# Recognising a crystallin-like domain from Gordonia amarae

The target is a Streptomyces killer toxin-like beta/gamma crystallin domain-containing protein from Gordonia amarae, and the sequence used may represent one domain of it.

Target sequence: MSNRITRLKRAAVLGTAGLLAAGTVALGGGATAQAYPYDGFPGGRYCVSQNVIKAETNASQVLICRVPGSSQYVYKGKGKRNGLWVTIWNVNRYGNTFWAYNNGYSYRISPANLTIRNPQGAVISREYWWYYRQSGW

Starting design, a 73-residue minibinder: DLNPSEKLSEEMFDFILTTMQDGDTAELVKKIVEKYYKSKGFKSEEEFLKFLKKNPKELAKFFKKFIKELKKQ

The site is mostly loops, with some strand. It combines a hydrophobic patch (Val48, Val67, Pro68, Trp89), a basic pair (Arg45, Lys76) and polar groups such as Thr87 and Gln72. The binder meets it with helix 1, the following loop and helix 4. All structures and outcomes here are model predictions, untested by experiment.

## The hydrophobic patch

The first candidate changes binder Phe15 to Pro and Leu28 to Glu. Against the starting design, this sharply lowers predicted affinity. Phe15, in helix 1, normally rests against the target's Val48, Ser49, Val67, Pro68 and Trp89, while Leu28, in helix 2, grazes Trp89. The variant has no reliable placement. Proline may disrupt the helix as well as remove the ring, and glutamate may fit a nonpolar position poorly.

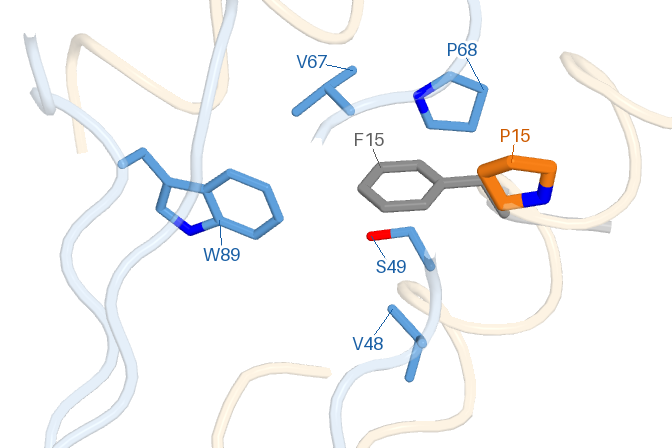
Binder Phe15 to Pro near target Val48, Pro68 and Trp89, with the old side chain gray, the new one orange and target residues blue. Here and below, any dashes link polar atoms that lie close in one sampled model; a bond that most other predictions lack is treated as absent in the text.

With binder Phe15 to Met and Phe63 to Trp, the design is predicted to bind much worse. Phe63, in helix 4, shares the target's Val67 and Pro68 with Phe15. Again no dependable complex emerges. Both replacements are hydrophobic, which suggests that shape matters too, though either could be responsible.

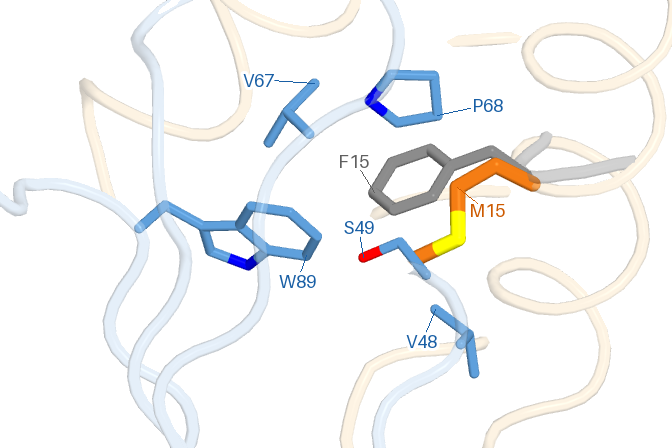
Binder Phe15 to Met near target Val48, Val67, Pro68 and Trp89.

## The loop and helix 4

Changing binder Asp24 to Leu and Lys71 to Arg loosens the predicted hold. Asp24, in the loop, forms a salt bridge with target Lys76, hydrogen-bonds to Thr87 and touches Arg45. Leucine can make neither polar bond and lies against Trp85 and Val86 instead. In helix 4, Arg71 reaches target Trp89 but lacks lysine's hydrogen bond to Gln72. The binder shifts and also loses its Asp22 salt bridge, so weakened polar pairing is a plausible cause.

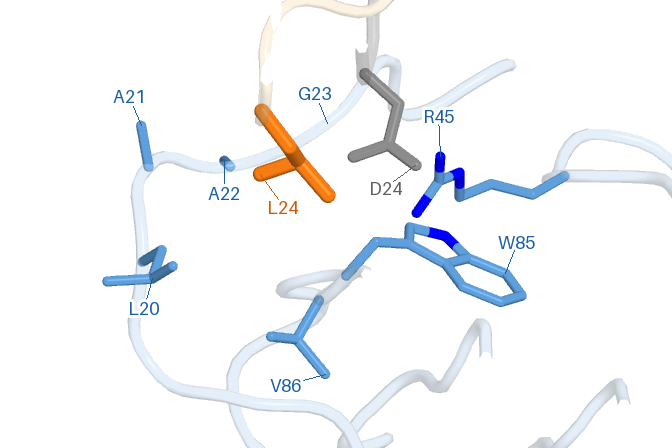
Binder Asp24 to Leu near target Arg45, Trp85 and Val86.

The variant with binder Glu46 to Gln and Leu70 to Met binds better, the model predicts. Position 46, in helix 3, has no lasting target contact either way. Met70, in helix 4, leans on target Trp89 as leucine does, and its flexible, sulfur-containing chain may suit the ring better. As the binder resettles, its Thr19 meets Trp89 and its Asp24 packs against Val86 and Thr87. Neither substitution is isolated, and both pass into the new running best.

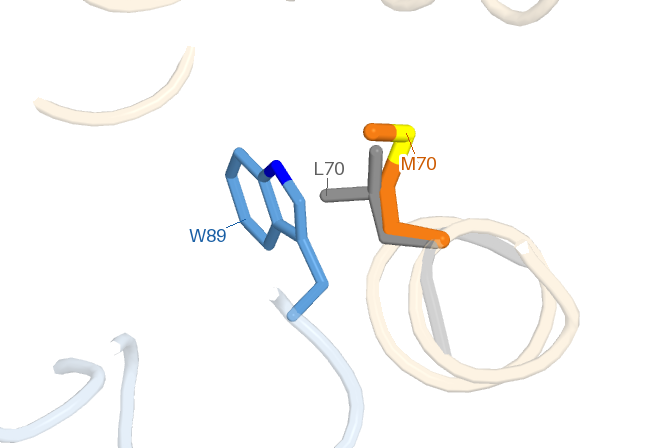
Binder Leu70 to Met beside target Trp89.

Relative to the running best, binder Asp22 to Leu with Met70 to Leu lowers predicted affinity. Asp22 by now has no stable partner, and leucine there only brushes the target's Leu19, Ala22 and Tyr46. Leu70 still touches Trp89. The contacts explain little, although the result fits a preference for methionine over leucine at 70.

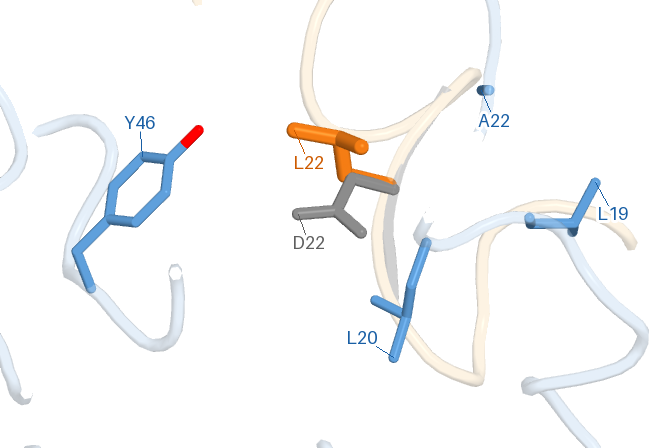
Binder Asp22 to Leu near target Leu19, Ala22 and Tyr46.

Binder Asp24 to Phe with Lys71 to Arg is expected to bind far worse. In the running best, Asp24 pairs with target Arg45 and hydrogen-bonds to both the side chain and backbone of Thr87. Phenylalanine trades these for contact with Ala26, Gly28 and Trp85. Arg71 keeps a hydrogen bond to the target's Val91 backbone and adds one to Asn92, but leaves Gln72. Nonpolar contact seems a poor substitute for the carboxylate, though the arginine may share the blame.

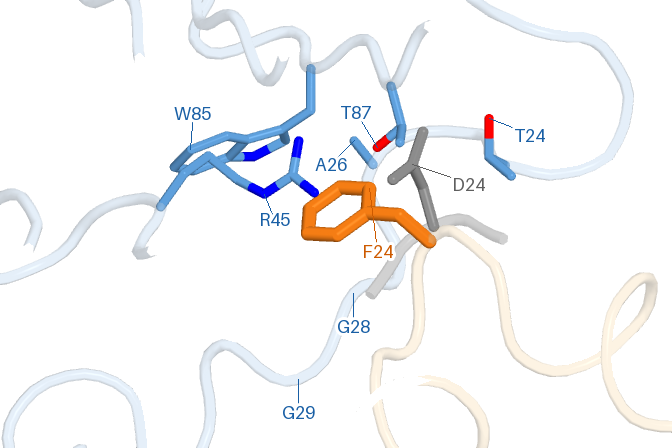
Binder Asp24 to Phe near target Ala26, Arg45, Trp85 and Thr87.

Changing binder Glu11 to Leu and Gly23 to Trp gives a looser predicted hold. Leu11, in helix 1, retains target Pro68 and adds Tyr38. Gly23 only skims target Arg45, whereas tryptophan reaches Ile5 and Ala22. The binder's Thr25 loses a hydrogen bond to Trp89, and its Asp24 stops packing against Thr87. A bulky residue in place of flexible glycine may disturb the loop.

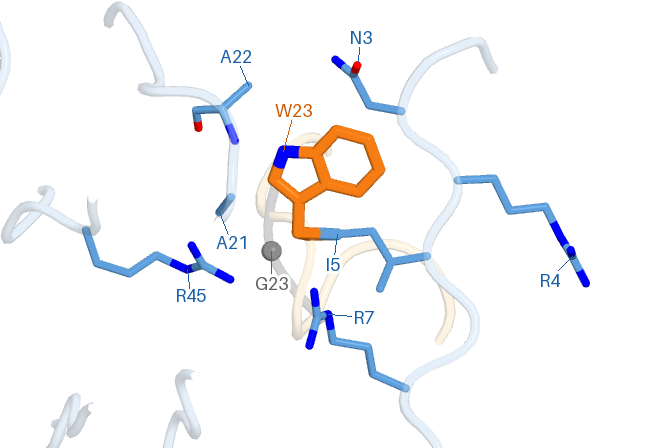
Binder Gly23 to Trp near target Ile5, Ala22 and Arg45.

The variant with binder Asp22 to Glu and Ile67 to Val is predicted to bind better. Glutamate, one methylene longer, forms salt bridges with target Arg45 and Lys76, which aspartate no longer reaches. In helix 4, Ile67 lies against target Val67, Gln72 and Trp89, while the smaller valine barely reaches the target. The binder shifts, giving up some packing but gaining hydrogen bonds from its Glu11 to target Ser49 and its Asp14 to target Tyr38. The salt bridges are an attractive explanation, although valine may help the repositioning. Both substitutions join the running best.

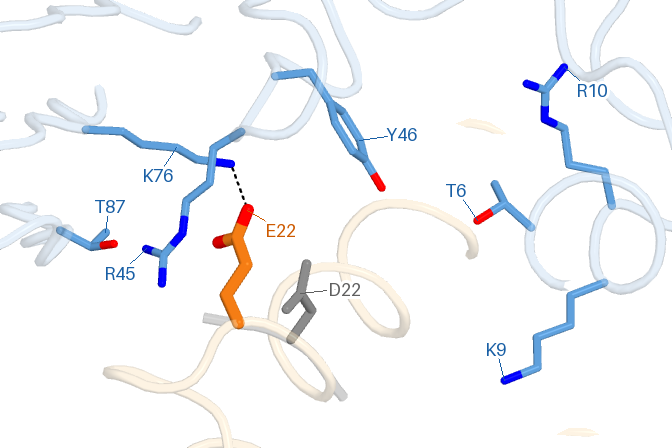
Binder Asp22 to Glu near target Arg45 and Lys76.

## Helix 1 and its surroundings

Against this running best, binder Leu2 to Met with Glu45 to Gln leaves predicted affinity near baseline. Met2, in the opening loop, adds a contact with target Tyr36, while position 45, in helix 3, stays off the interface. The peripheral contact apparently adds little, and neither substitution is kept.

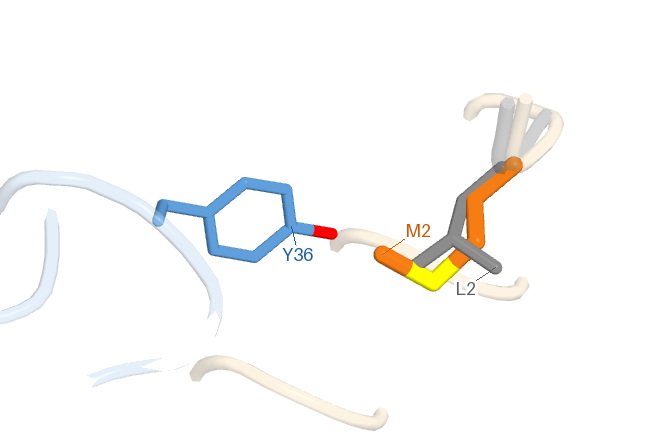
Binder Leu2 to Met beside target Tyr36.

With binder Thr18 to Val and Met70 to Val, the design is expected to bind about the same. Valine resembles threonine in shape and preserves the packing of helix 1 against target Tyr46 and Val48, without the hydrogen bond to Tyr46. Val70 still meets Trp89, though binder Lys71 no longer does. Methionine thus seems replaceable in this setting, but the running best stands.

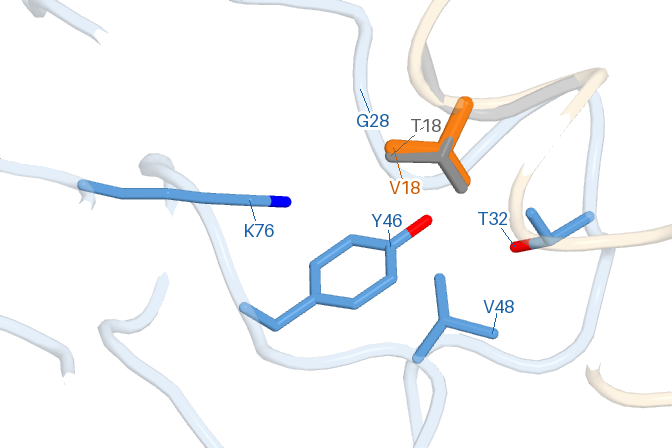
Binder Thr18 to Val near target Tyr46 and Val48.

Changing binder Phe15 to Tyr and Glu22 to Asn makes the predicted hold much looser. Tyr15 stays on the patch, exchanging target Val67 for Ser49, but short, neutral Asn22 loses the salt bridges to Arg45 and Lys76. The hydrogen bonds from binder Glu11 and Thr18 also disappear. The missing charge and a hydroxyl on a nonpolar surface could both contribute.

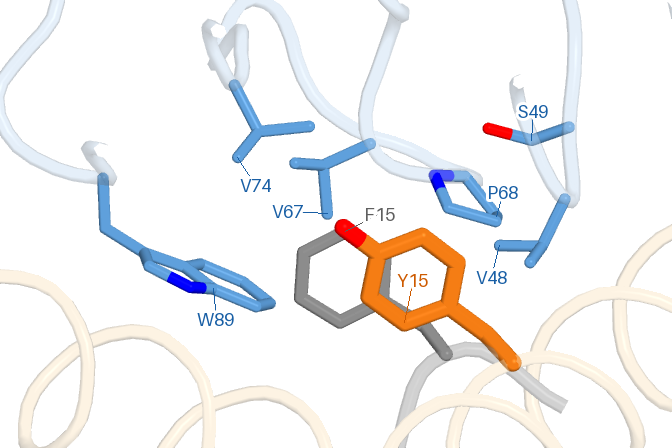
Binder Phe15 to Tyr near target Val48, Ser49, Pro68 and Trp89.

The variant with binder Glu11 to Ile and Phe63 to Ala binds far worse in the model. Ile11 touches target Val48, Ser49 and Pro68 but cannot hydrogen-bond to Ser49. Ala63 falls short of Val67 and Pro68. New contacts from binder Met12 and Val67 apparently cannot make up for the lost ring and hydrogen bond.

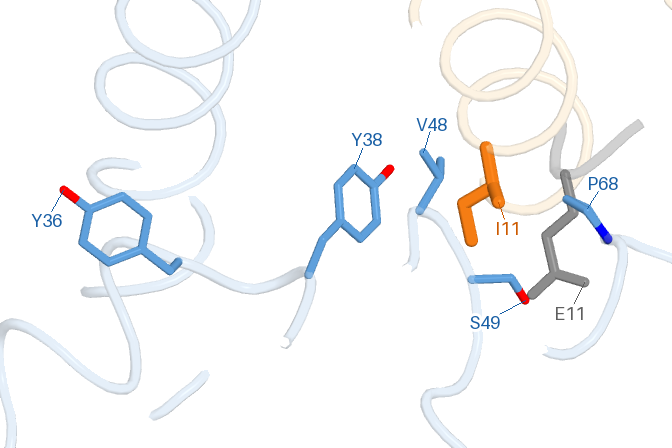
Binder Glu11 to Ile near target Val48, Ser49 and Pro68.

Binder Glu10 to Gln with Thr18 to Val keeps predicted affinity roughly at baseline. Glu10, in helix 1, only grazes target Tyr36 and Tyr38, while glutamine settles against Thr32 and Tyr36. Val18 again keeps its packing without the hydrogen bond, suggesting that this bond is dispensable. Neither change is retained.

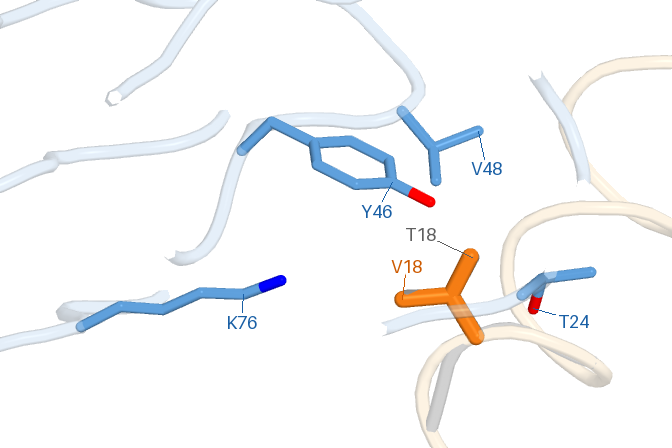
Binder Thr18 to Val near target Tyr46, Val48 and Lys76.

With binder Pro4 to Val and Glu10 to Gln, predicted binding is again about the same. Position 4, early in helix 1, has no persistent target contact, and Gln10 merely brushes target Tyr38. Both positions appear marginal, and the running best is unchanged.

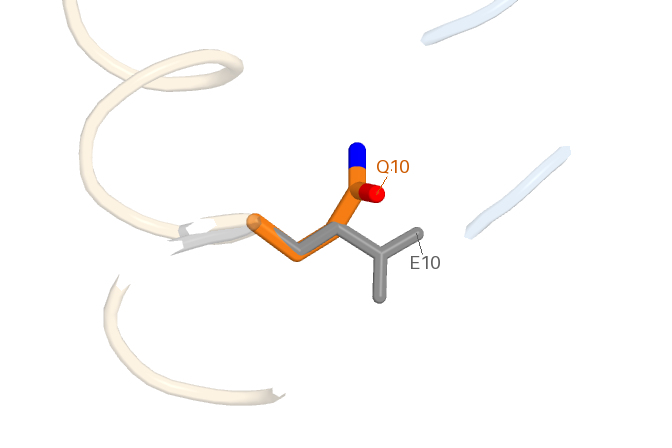
Binder Glu10 to Gln, with no target residue close enough to be drawn.

## Around Arg45 and Thr87

Changing binder Met12 to Gly and Glu22 to Tyr greatly loosens the predicted hold. Met12 makes only slight contact with target Pro68, whereas Glu22 pairs with Arg45 and Lys76. The variant cannot be placed with confidence. Tyrosine lacks the complementary charge, and glycine may destabilise helix 1.

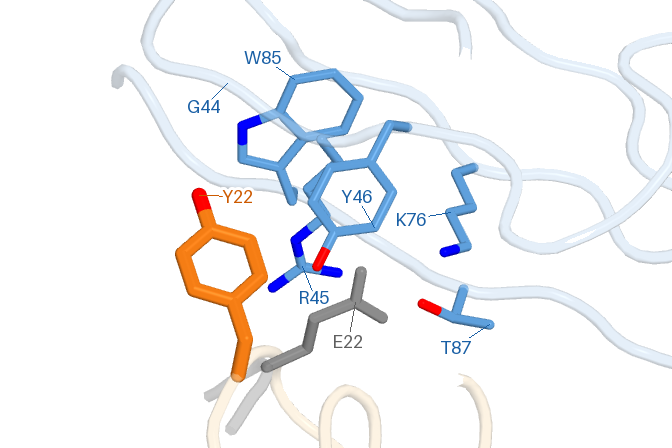
Binder Glu22 to Tyr near target Arg45 and Lys76.

The variant with binder Asp24 to Tyr and Met70 to Tyr is predicted to bind far worse. Tyr24 keeps target Val86 and hydrogen-bonds to Asn102, but abandons Arg45 and Thr87. Tyr70 stays on Trp89 and hydrogen-bonds to its backbone. As the binder moves, its Asp14 leaves target Tyr38 and its Thr18 leaves Tyr46. The larger rings may gain their bonds at the expense of the overall fit.

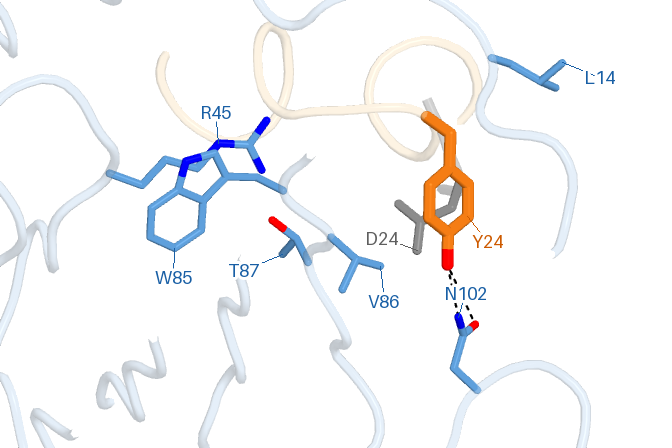
Binder Asp24 to Tyr near target Arg45, Thr87 and Asn102.

## The assembled interface

The best design carries Asp22 to Glu, Glu46 to Gln, Ile67 to Val and Leu70 to Met. It is predicted to bind far better than the starting design, with a confidently modelled interface.

Final sequence: DLNPSEKLSEEMFDFILTTMQEGDTAELVKKIVEKYYKSKGFKSEQEFLKFLKKNPKELAKFFKKFVKEMKKQ

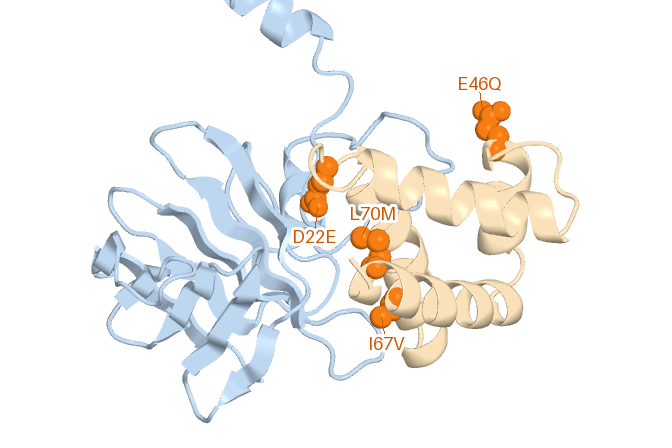
The final complex, with the target pale blue, the binder pale orange and side chains that differ from the start as orange spheres.

Because substitutions come in pairs, individual preferences remain inferences. The predictions favor phenylalanine at binder positions 15 and 63 over the target's hydrophobic patch, and a medium-sized nonpolar residue at 70 against Trp89, with methionine or valine serving. They favor an acidic loop, with Glu22 reaching target Arg45 and Lys76, and Asp24 engaging Arg45 and Thr87. Binder Glu11, Asp14 and Lys71 add hydrogen bonds to target Ser49, Tyr38 and Gln72, while binder positions 2, 4, 10 and 18 tolerate the changes tried.

The substitutions to avoid are those that remove the loop's carboxylates, crowd it with bulky side chains, replace either phenylalanine, or put proline or glycine in the middle of helix 1.